Client: The target is a bacterial DUF1330 domain-containing protein: MPSYIVVDLTPINKEKLAEYSALAAETLAPFNGHFIAKGESQALHGDKPHPLKAILEFPDKESAINWYHSDAYQAIIPIREQAIQCQFHLL

The starting nanobody is: EVQLVESGGGLVQPGRSLTLSCAASGFTFSIALMGWYRQAPGKQRELVAAIVATITVYADSVKGRFTISRDNAKNSIYLQMNSLRPEDTALYYCAALTRENPKEDYWGQGTQVTVSS

In silico complex, binder last:
């Protein structure tokens, strides 16, 4: 069963976001992860705490969790923190 | 204390090669995000290449020409720059984002690369 990571984000620094995004994309392949959606979200109901949303797909939950905790991804969290305010949720 | 010391810049003709080096100290090198950035006069500083663990990324303008590498035993990163163009003329900076101080960008003083006839 595929698993998903849903990211809600607000950019803080556009240059750092571009750098983070390039690095993050390269961390996905060992775990067979990929983006299936990203962009500005539109509220159909309820609050919209962040203007942007991204959705990553993985083969299973274990792959998604292992990606998030991988050495490569953990090492780019400092640039993520400079680039965006965000929430990550696993489905 | 974090230190980043670049070397290897210079004046070269178009089409030639140059290797930049950056020696690092004062942080856990093997887990840090290391990178090369460049700033041409009147332009914003831009990422050229970055390396973390086994992952490398490159700016589109340098893909296929530049190679970043890391030697954990020497606490150093390198940038092999091949097929240099006048557009690559810039001050090149070594940069680090460390696990120990994740809110701080650390920068070297820069090394000048000038590509002209």
């Amino acid at each position: 069963m595929p698993s998903y990571i849903v990211v809600d984000l607000t950019p803080i620094n556009k240059e750092k976001l571009a750098e983070y995004s390039a690095l993050a994309a390269e961390t996905l392949a060992p775990f067979n992860g990929h983006f299936i959606a990203k962009g500005e979200s539109q509220a159909l109901h309820g609050d919209k705490p962040h203007p942007l949303k991204a959705i990553l797909e993985f083969p299973d939950k274990e792959s998604a969790i292992n990606w998030y905790h991988s050495d490569a991804y953990q090492a780019i969290i400092p640039i993520r923190e400079q680039a965006i305010q965000c929430q990550f949720h696993l489905l | 204390e974090v230190q980043l010391v670049e070397s290897g810049g210079g004046l070269v003709q178009p089409g030639r090669s140059l290797t930049l080096s950056c020696a690092a100290s004062g942080f856990t090198f093997s887990i840090a995000l290391m990178g090369w950035y460049r700033q041409a006069p009147g332009k914003q500083r831009e990422l050229v290449a970055a390396i973390v663990a086994t992952i490398t990324v490159y700016a589109d303008s340098v893909k296929g020409r530049f190679t970043i590498s890391r030697d954990n035993a020497k606490n150093s990163i390198y940038l092999q720059m091949n097929s240099l163009r006048p557009e690559d003329t810039a001050l090149y900076y070594c940069a680090a984002l460390t696990r120990e101080n994740p809110k701080e960008d650390y920068w070297g003083q820069g090394t000048q690369v000038t590509v002209s006839s």

Consultant: The structures and binding changes discussed here are computed predictions, not experimental observations.

Client: Numbering sequentially along the nanobody, does serine in place of Ala32 weaken or strengthen binding?

Consultant: Neither; predicted binding is steady. This CDR1 position has no lasting target contact with either side chain, so the added hydroxyl finds no partner there. The parent sequence, meaning the best design so far, keeps alanine.

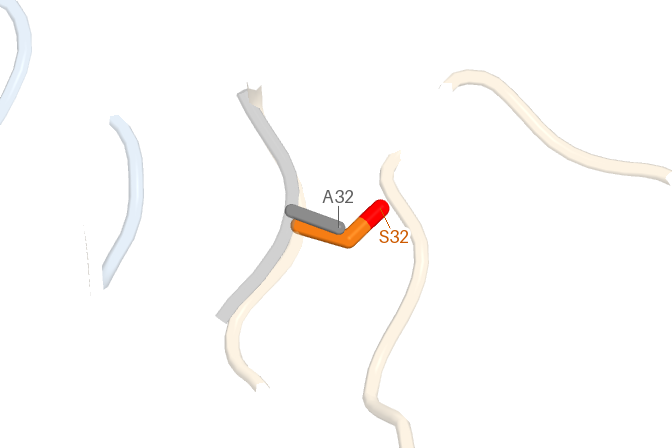
Serine in place of Ala32, old side chain gray and new orange, with no target residue (blue in close-ups) near enough to draw. In every panel, a dashed line is a polar contact in that particular model; the discussion ignores those that don't recur across predictions.

Client: Would serine in place of Val57 disrupt binding?

Consultant: No, modelled binding looks undisturbed. This CDR2 valine rests against the target's Leu23 and Glu26. The smaller serine keeps only Leu23, but the binder's Ala50 now meets that leucine too, perhaps compensating. Valine stays.

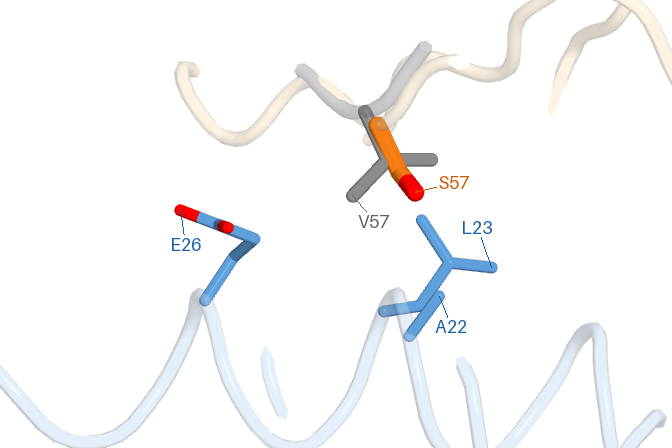
Serine in place of Val57, with target Ala22, Leu23 and Glu26.

Client: How would you describe the impact of proline in place of Thr98?

Consultant: Positive, the predictions say. Neither residue holds a contact with the target, so contacts don't explain the gain. Proline restricts the backbone and may steady CDR3 in a useful shape. This design becomes the parent sequence.

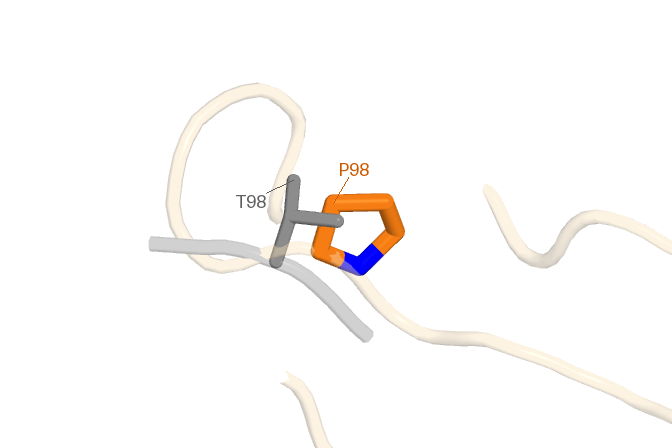
Proline in place of Thr98, with no target residue close enough to show.

Client: Any binding benefit from tyrosine in place of Ala53?

Consultant: Yes, a predicted benefit. Alanine at this CDR2 position reaches only the target's Ala72, while tyrosine spreads across Asp71, Ala72 and Ala75. Small alanines leave room on a helix for a broad ring, and the wider coverage probably explains the improvement. Tyr53 is carried forward.

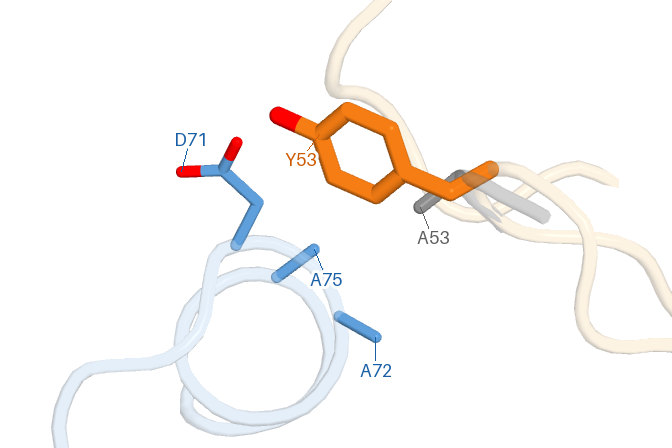
Tyrosine in place of Ala53, with target Asp71, Ala72 and Ala75.

Client: Does threonine in place of Asp105 weaken or strengthen binding?

Consultant: It weakens predicted binding. In the parent sequence, this CDR3 aspartate forms a salt bridge with the target's Lys16 and a hydrogen bond to its Gln82. Neutral threonine preserves the hydrogen bond but loses the bridge, suggesting that the negative charge matters. Aspartate stays.

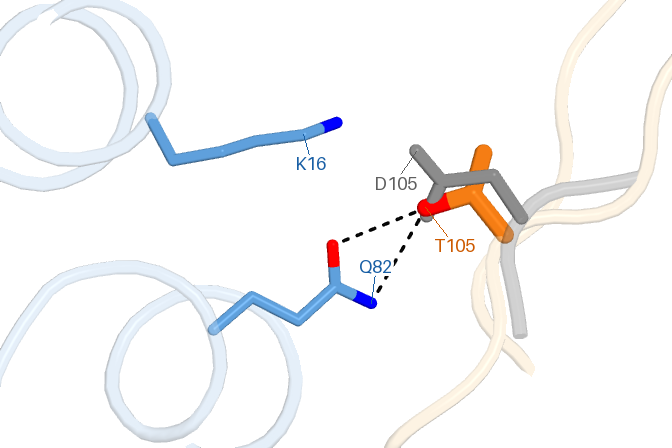
Threonine in place of Asp105, with target Lys16 and Gln82.

Client: Would aspartate in place of Glu100 disrupt binding?

Consultant: No, binding is expected to hold. The mutation shortens a CDR3 side chain while keeping its charge, and neither version engages the target consistently. The parent sequence is unchanged.

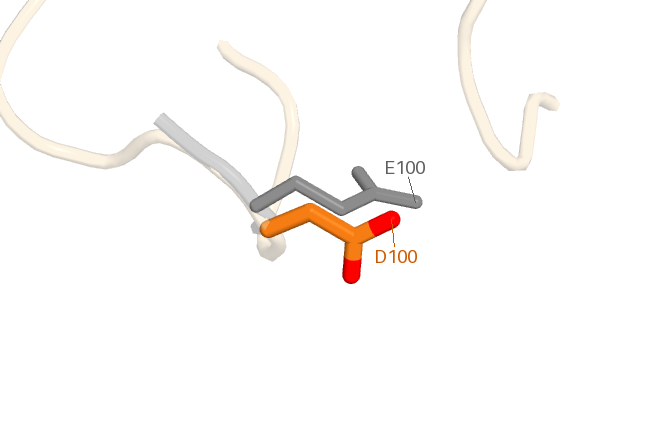
Aspartate in place of Glu100, with no target residue near enough to draw.

Client: What is the combined impact of isoleucine in place of Thr56, tryptophan in place of Val57 and asparagine in place of Asp105?

Consultant: Strongly negative, by prediction. In CDR2, position 56 loses a faint touch on the target's Glu26. Val57 lies against the target's Ala22 and Leu23 in this parent sequence, but bulky tryptophan meets only Ala22. Asn105 still hydrogen-bonds to the target's Gln82, without the Lys16 salt bridge. That echoes threonine, though no single mutation can take the blame. None is kept.

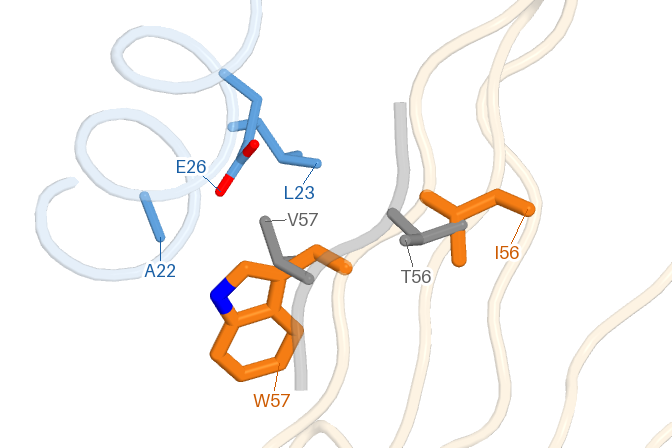
Tryptophan in place of Val57 and isoleucine in place of Thr56, with target Ala22, Leu23 and Glu26.

Client: Any binding benefit from arginine in place of Asp105?

Consultant: None; it's a predicted liability. Arginine trades the links to the target's Lys16 and Gln82 for a salt bridge with its Glu19. The binder's Lys103 gains a backbone hydrogen bond to Gln82, but its Tyr37 and Leu97 lose their packing against the target's Glu19 and Pro78, respectively. A new charge pair apparently cannot repay those losses, so Asp105 remains.

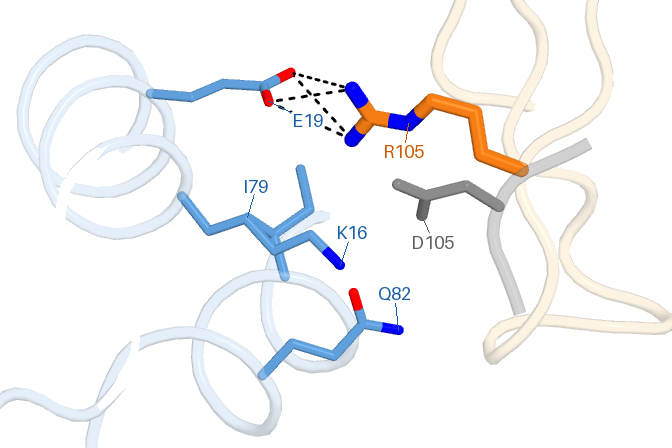
Arginine in place of Asp105, with target Lys16, Glu19, Ile79 and Gln82.

Client: Does binding weaken or strengthen with serine in place of Ala32, alanine in place of Tyr53 and serine in place of Asn101?

Consultant: It weakens sharply in the model. Position 53 lets go of the target's Asp71 and Ala75, retaining only Ala72. Binder positions 32 and 101 have no stable contacts before or after. Since tyrosine helps on its own, its removal is the likeliest cause, although the other mutations may contribute. The parent sequence stands.

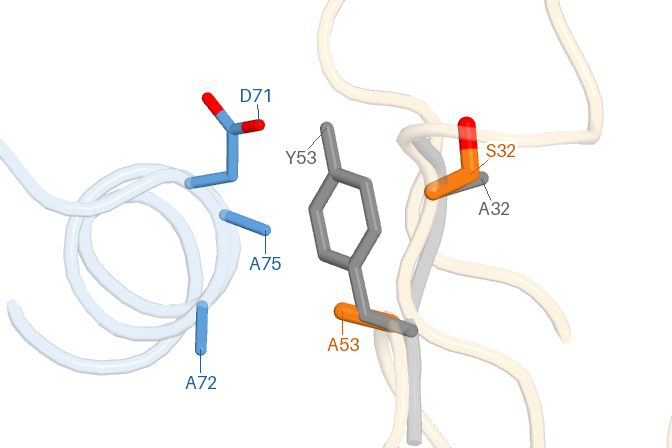
Alanine in place of Tyr53 and serine in place of Ala32, with target Asp71, Ala72 and Ala75.

Client: Would isoleucine in place of Thr56, by itself, disrupt binding?

Consultant: No, computed binding is about the same. Both residues merely graze the target's Glu26, and a new contact between the binder's Ile55 and the target's Ala72 brings no clear gain. The earlier design containing this mutation therefore probably suffers from its changes at 57 or 105. Threonine stays.

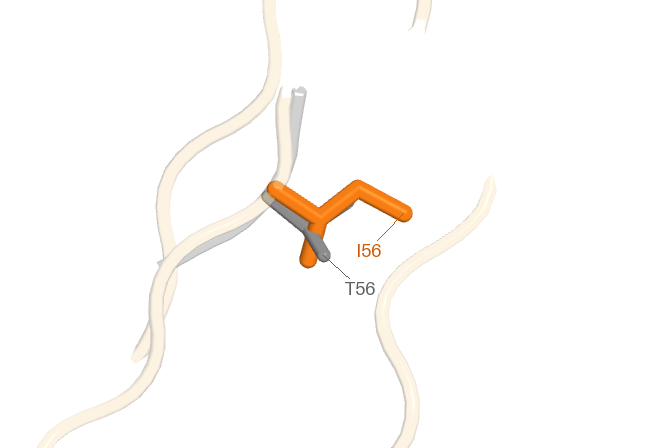
Isoleucine in place of Thr56, with no target residue close enough to draw.

Client: How would you describe the impact of aspartate in place of Ala50?

Consultant: Negligible, according to the predictions. This CDR2 alanine just brushes the target's Leu23, whereas aspartate presses against both Leu23 and Glu19. However, it puts like charges together, and the binder's framework Tyr37 loses its packing against Glu19. The gains and costs may cancel. Alanine is retained.

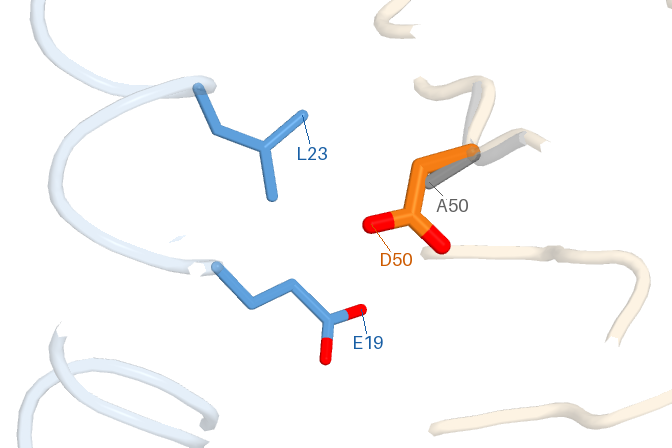
Aspartate in place of Ala50, with target Glu19 and Leu23.

Client: Any benefit from glutamate in place of Arg99, leucine in place of Pro102 and asparagine in place of Asp105?

Consultant: None; together they are a large predicted liability. In the parent sequence, Arg99 touches the target's Ala75, Pro102 lies against its Pro78 with a backbone hydrogen bond to its Gln82, and Asp105 links its Lys16 and Gln82. The mutated nanobody cannot be placed reliably on the target, so there are no new contacts to interpret. The design is dropped.

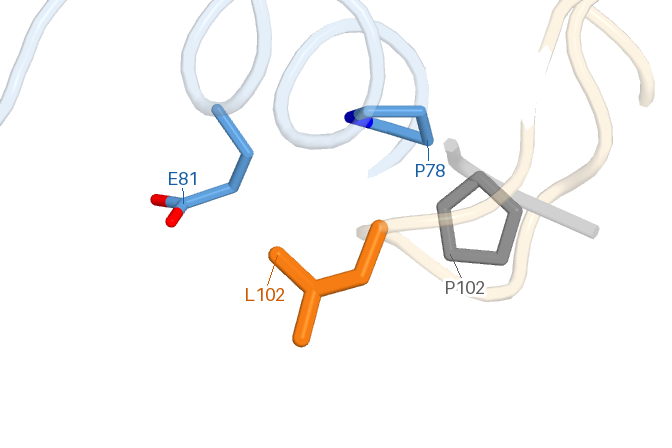
Leucine in place of Pro102, with target Pro78 and Glu81.

Client: Does tyrosine in place of Asp105 weaken or strengthen binding?

Consultant: It greatly weakens predicted binding. The salt bridge and hydrogen bond both vanish, and the ring only skims the target's Lys16, Glu19 and Ile79. The binder's framework Leu47 also loses Glu19. Its Val57 gains the target's Glu26, and its Lys103 a backbone hydrogen bond to the target's Gln82, but these seem poor substitutes. Asp105 stays.

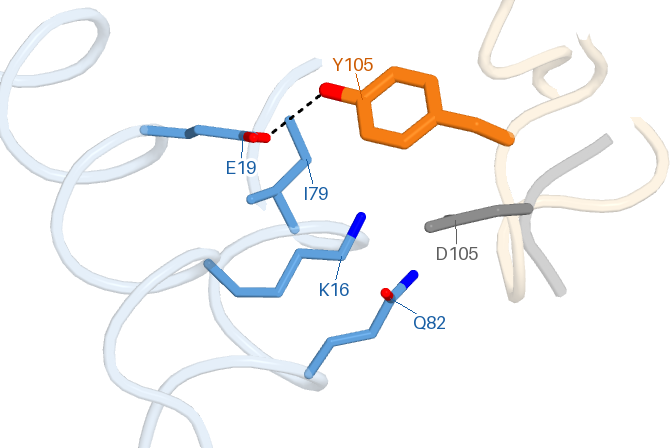
Tyrosine in place of Asp105, with target Lys16, Glu19, Ile79 and Gln82.

Client: Would aspartate in place of Ser30, serine in place of Ala32 and lysine in place of Tyr53 disrupt binding?

Consultant: Yes, severely, in the model. Neither CDR1 position has a settled target contact before or after. Lys53 forms a salt bridge with the target's Asp71 but abandons Ala72 and Ala75. Covering that helix plausibly matters more than pairing with its charge, though the lysine's effect isn't isolated. The parent sequence is kept.

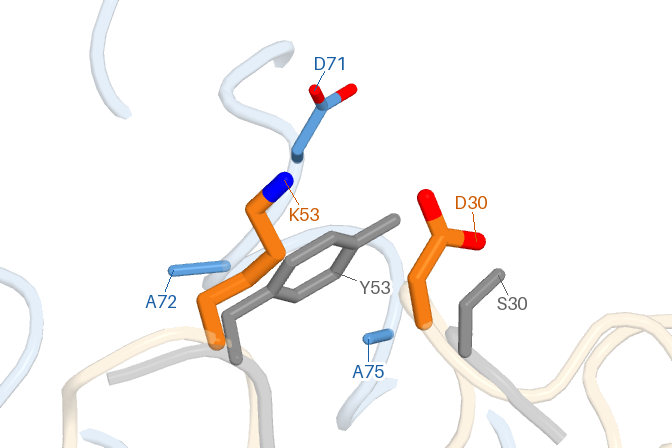
Lysine in place of Tyr53 and aspartate in place of Ser30, with target Asp71, Ala72 and Ala75.

Client: What is the impact of serine in place of Asn101, aspartate in place of Pro102 and asparagine in place of Lys103?

Consultant: Positive, as computed. Within CDR3, position 102 gives up its contact with the target's Pro78 and its backbone hydrogen bond to Gln82. Where Lys103 hardly reaches Gln82, Asn103 makes a backbone hydrogen bond to it and nestles against the target's Glu81. Position 101 still has no regular partner. The loop may fit better this way, but the credit belongs to the group. All three mutations enter the parent sequence.

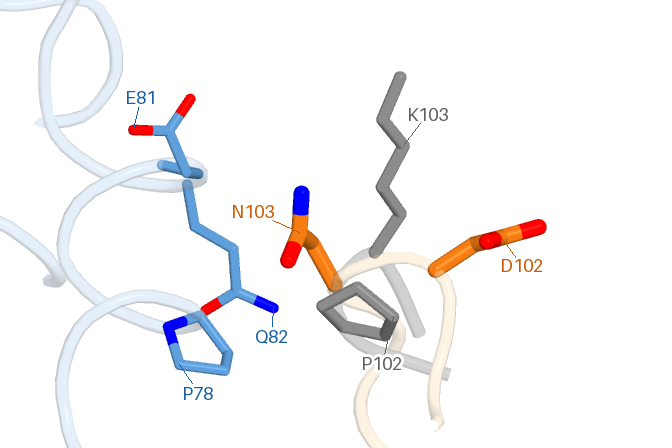
Asparagine in place of Lys103 and aspartate in place of Pro102, with target Pro78, Glu81 and Gln82.

Client: With that altered loop, any benefit from tyrosine in place of Asp105?

Consultant: None; it's again a major predicted liability. Tyrosine now sits against the target's Ile79 but forfeits the bonds to Lys16 and Gln82. The binder's Tyr53, Leu97 and Asn103 also lose packing against the target's Ala75, Gln82 and Glu81, respectively, suggesting that the disturbance spreads across the interface. Aspartate remains.

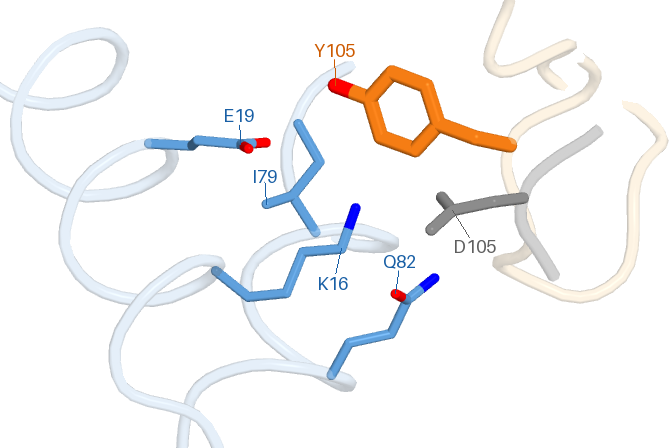
Tyrosine in place of Asp105, alongside target Lys16, Glu19, Ile79 and Gln82.

Client: Does binding weaken or strengthen with arginine in place of Ala50, valine in place of Arg99 and tyrosine in place of Glu104?

Consultant: It is predicted to weaken greatly. Position 50 exchanges a light touch on the target's Leu23 for a salt bridge with Glu19, but brings positive charge near the target's Lys16. In CDR3, Val99 loses arginine's contact with the target's Pro78, and Tyr104 loses glutamate's glancing contact with Gln82. Repulsion and lost packing could both contribute. These mutations are discarded.

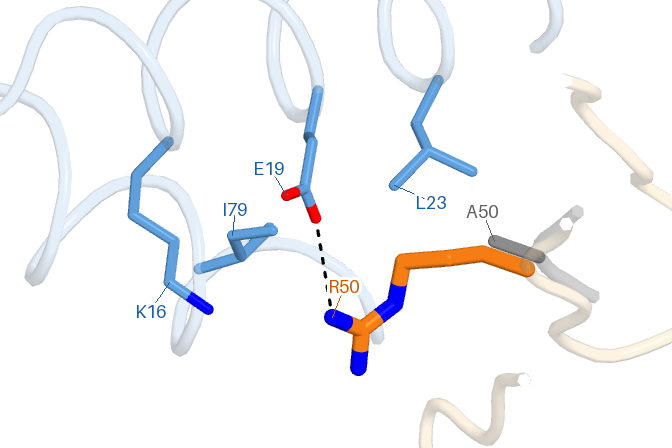
Arginine in place of Ala50, with target Lys16, Glu19, Leu23 and Ile79.

Client: Which design is best overall?

Consultant: The one carrying Tyr53, Pro98, Ser101, Asp102 and Asn103. Its predicted binding is far better than the starting nanobody's, and its interface is modelled with confidence. Its sequence is: EVQLVESGGGLVQPGRSLTLSCAASGFTFSIALMGWYRQAPGKQRELVAAIVYTITVYADSVKGRFTISRDNAKNSIYLQMNSLRPEDTALYYCAALPRESDNEDYWGQGTQVTVSS

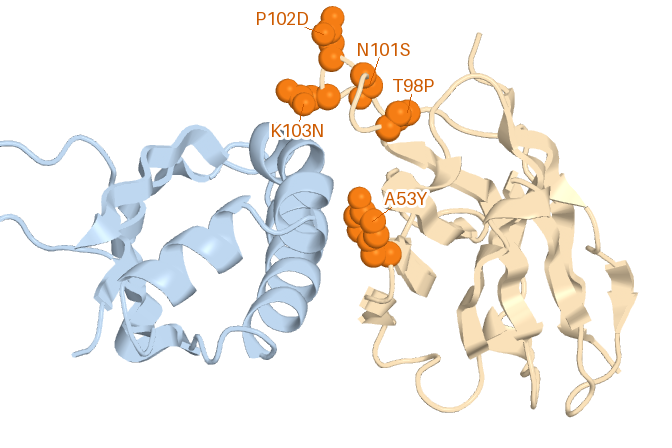
The final complex, target pale blue and binder pale orange, with side chains that differ from the start as orange spheres.

Client: So what does this target want from a binder?

Consultant: The predictions favor aspartate at binder position 105, joining the target's Lys16 and Gln82, and a broad ring such as tyrosine at 53, covering its Asp71, Ala72 and Ala75. They also favor proline at 98 and the combination of Ser101, Asp102 and Asn103.

Around these, the binder's nonpolar Leu33, Ile55, Val57 and Leu97 cover helical surface that includes the target's Leu23, Thr27, Pro78 and Ile79. The binder's Arg99 also leans on Pro78, while its framework Tyr37 and Leu47 meet the target's Glu19. The single mutations at binder positions 32, 50, 56, 57 and 100 make little predicted difference.

The predictions argue against replacing Asp105 or giving up the ring at 53. They also caution against chasing new salt bridges at the expense of existing contacts, especially near the target's Glu19, where a positive side chain can also run into Lys16.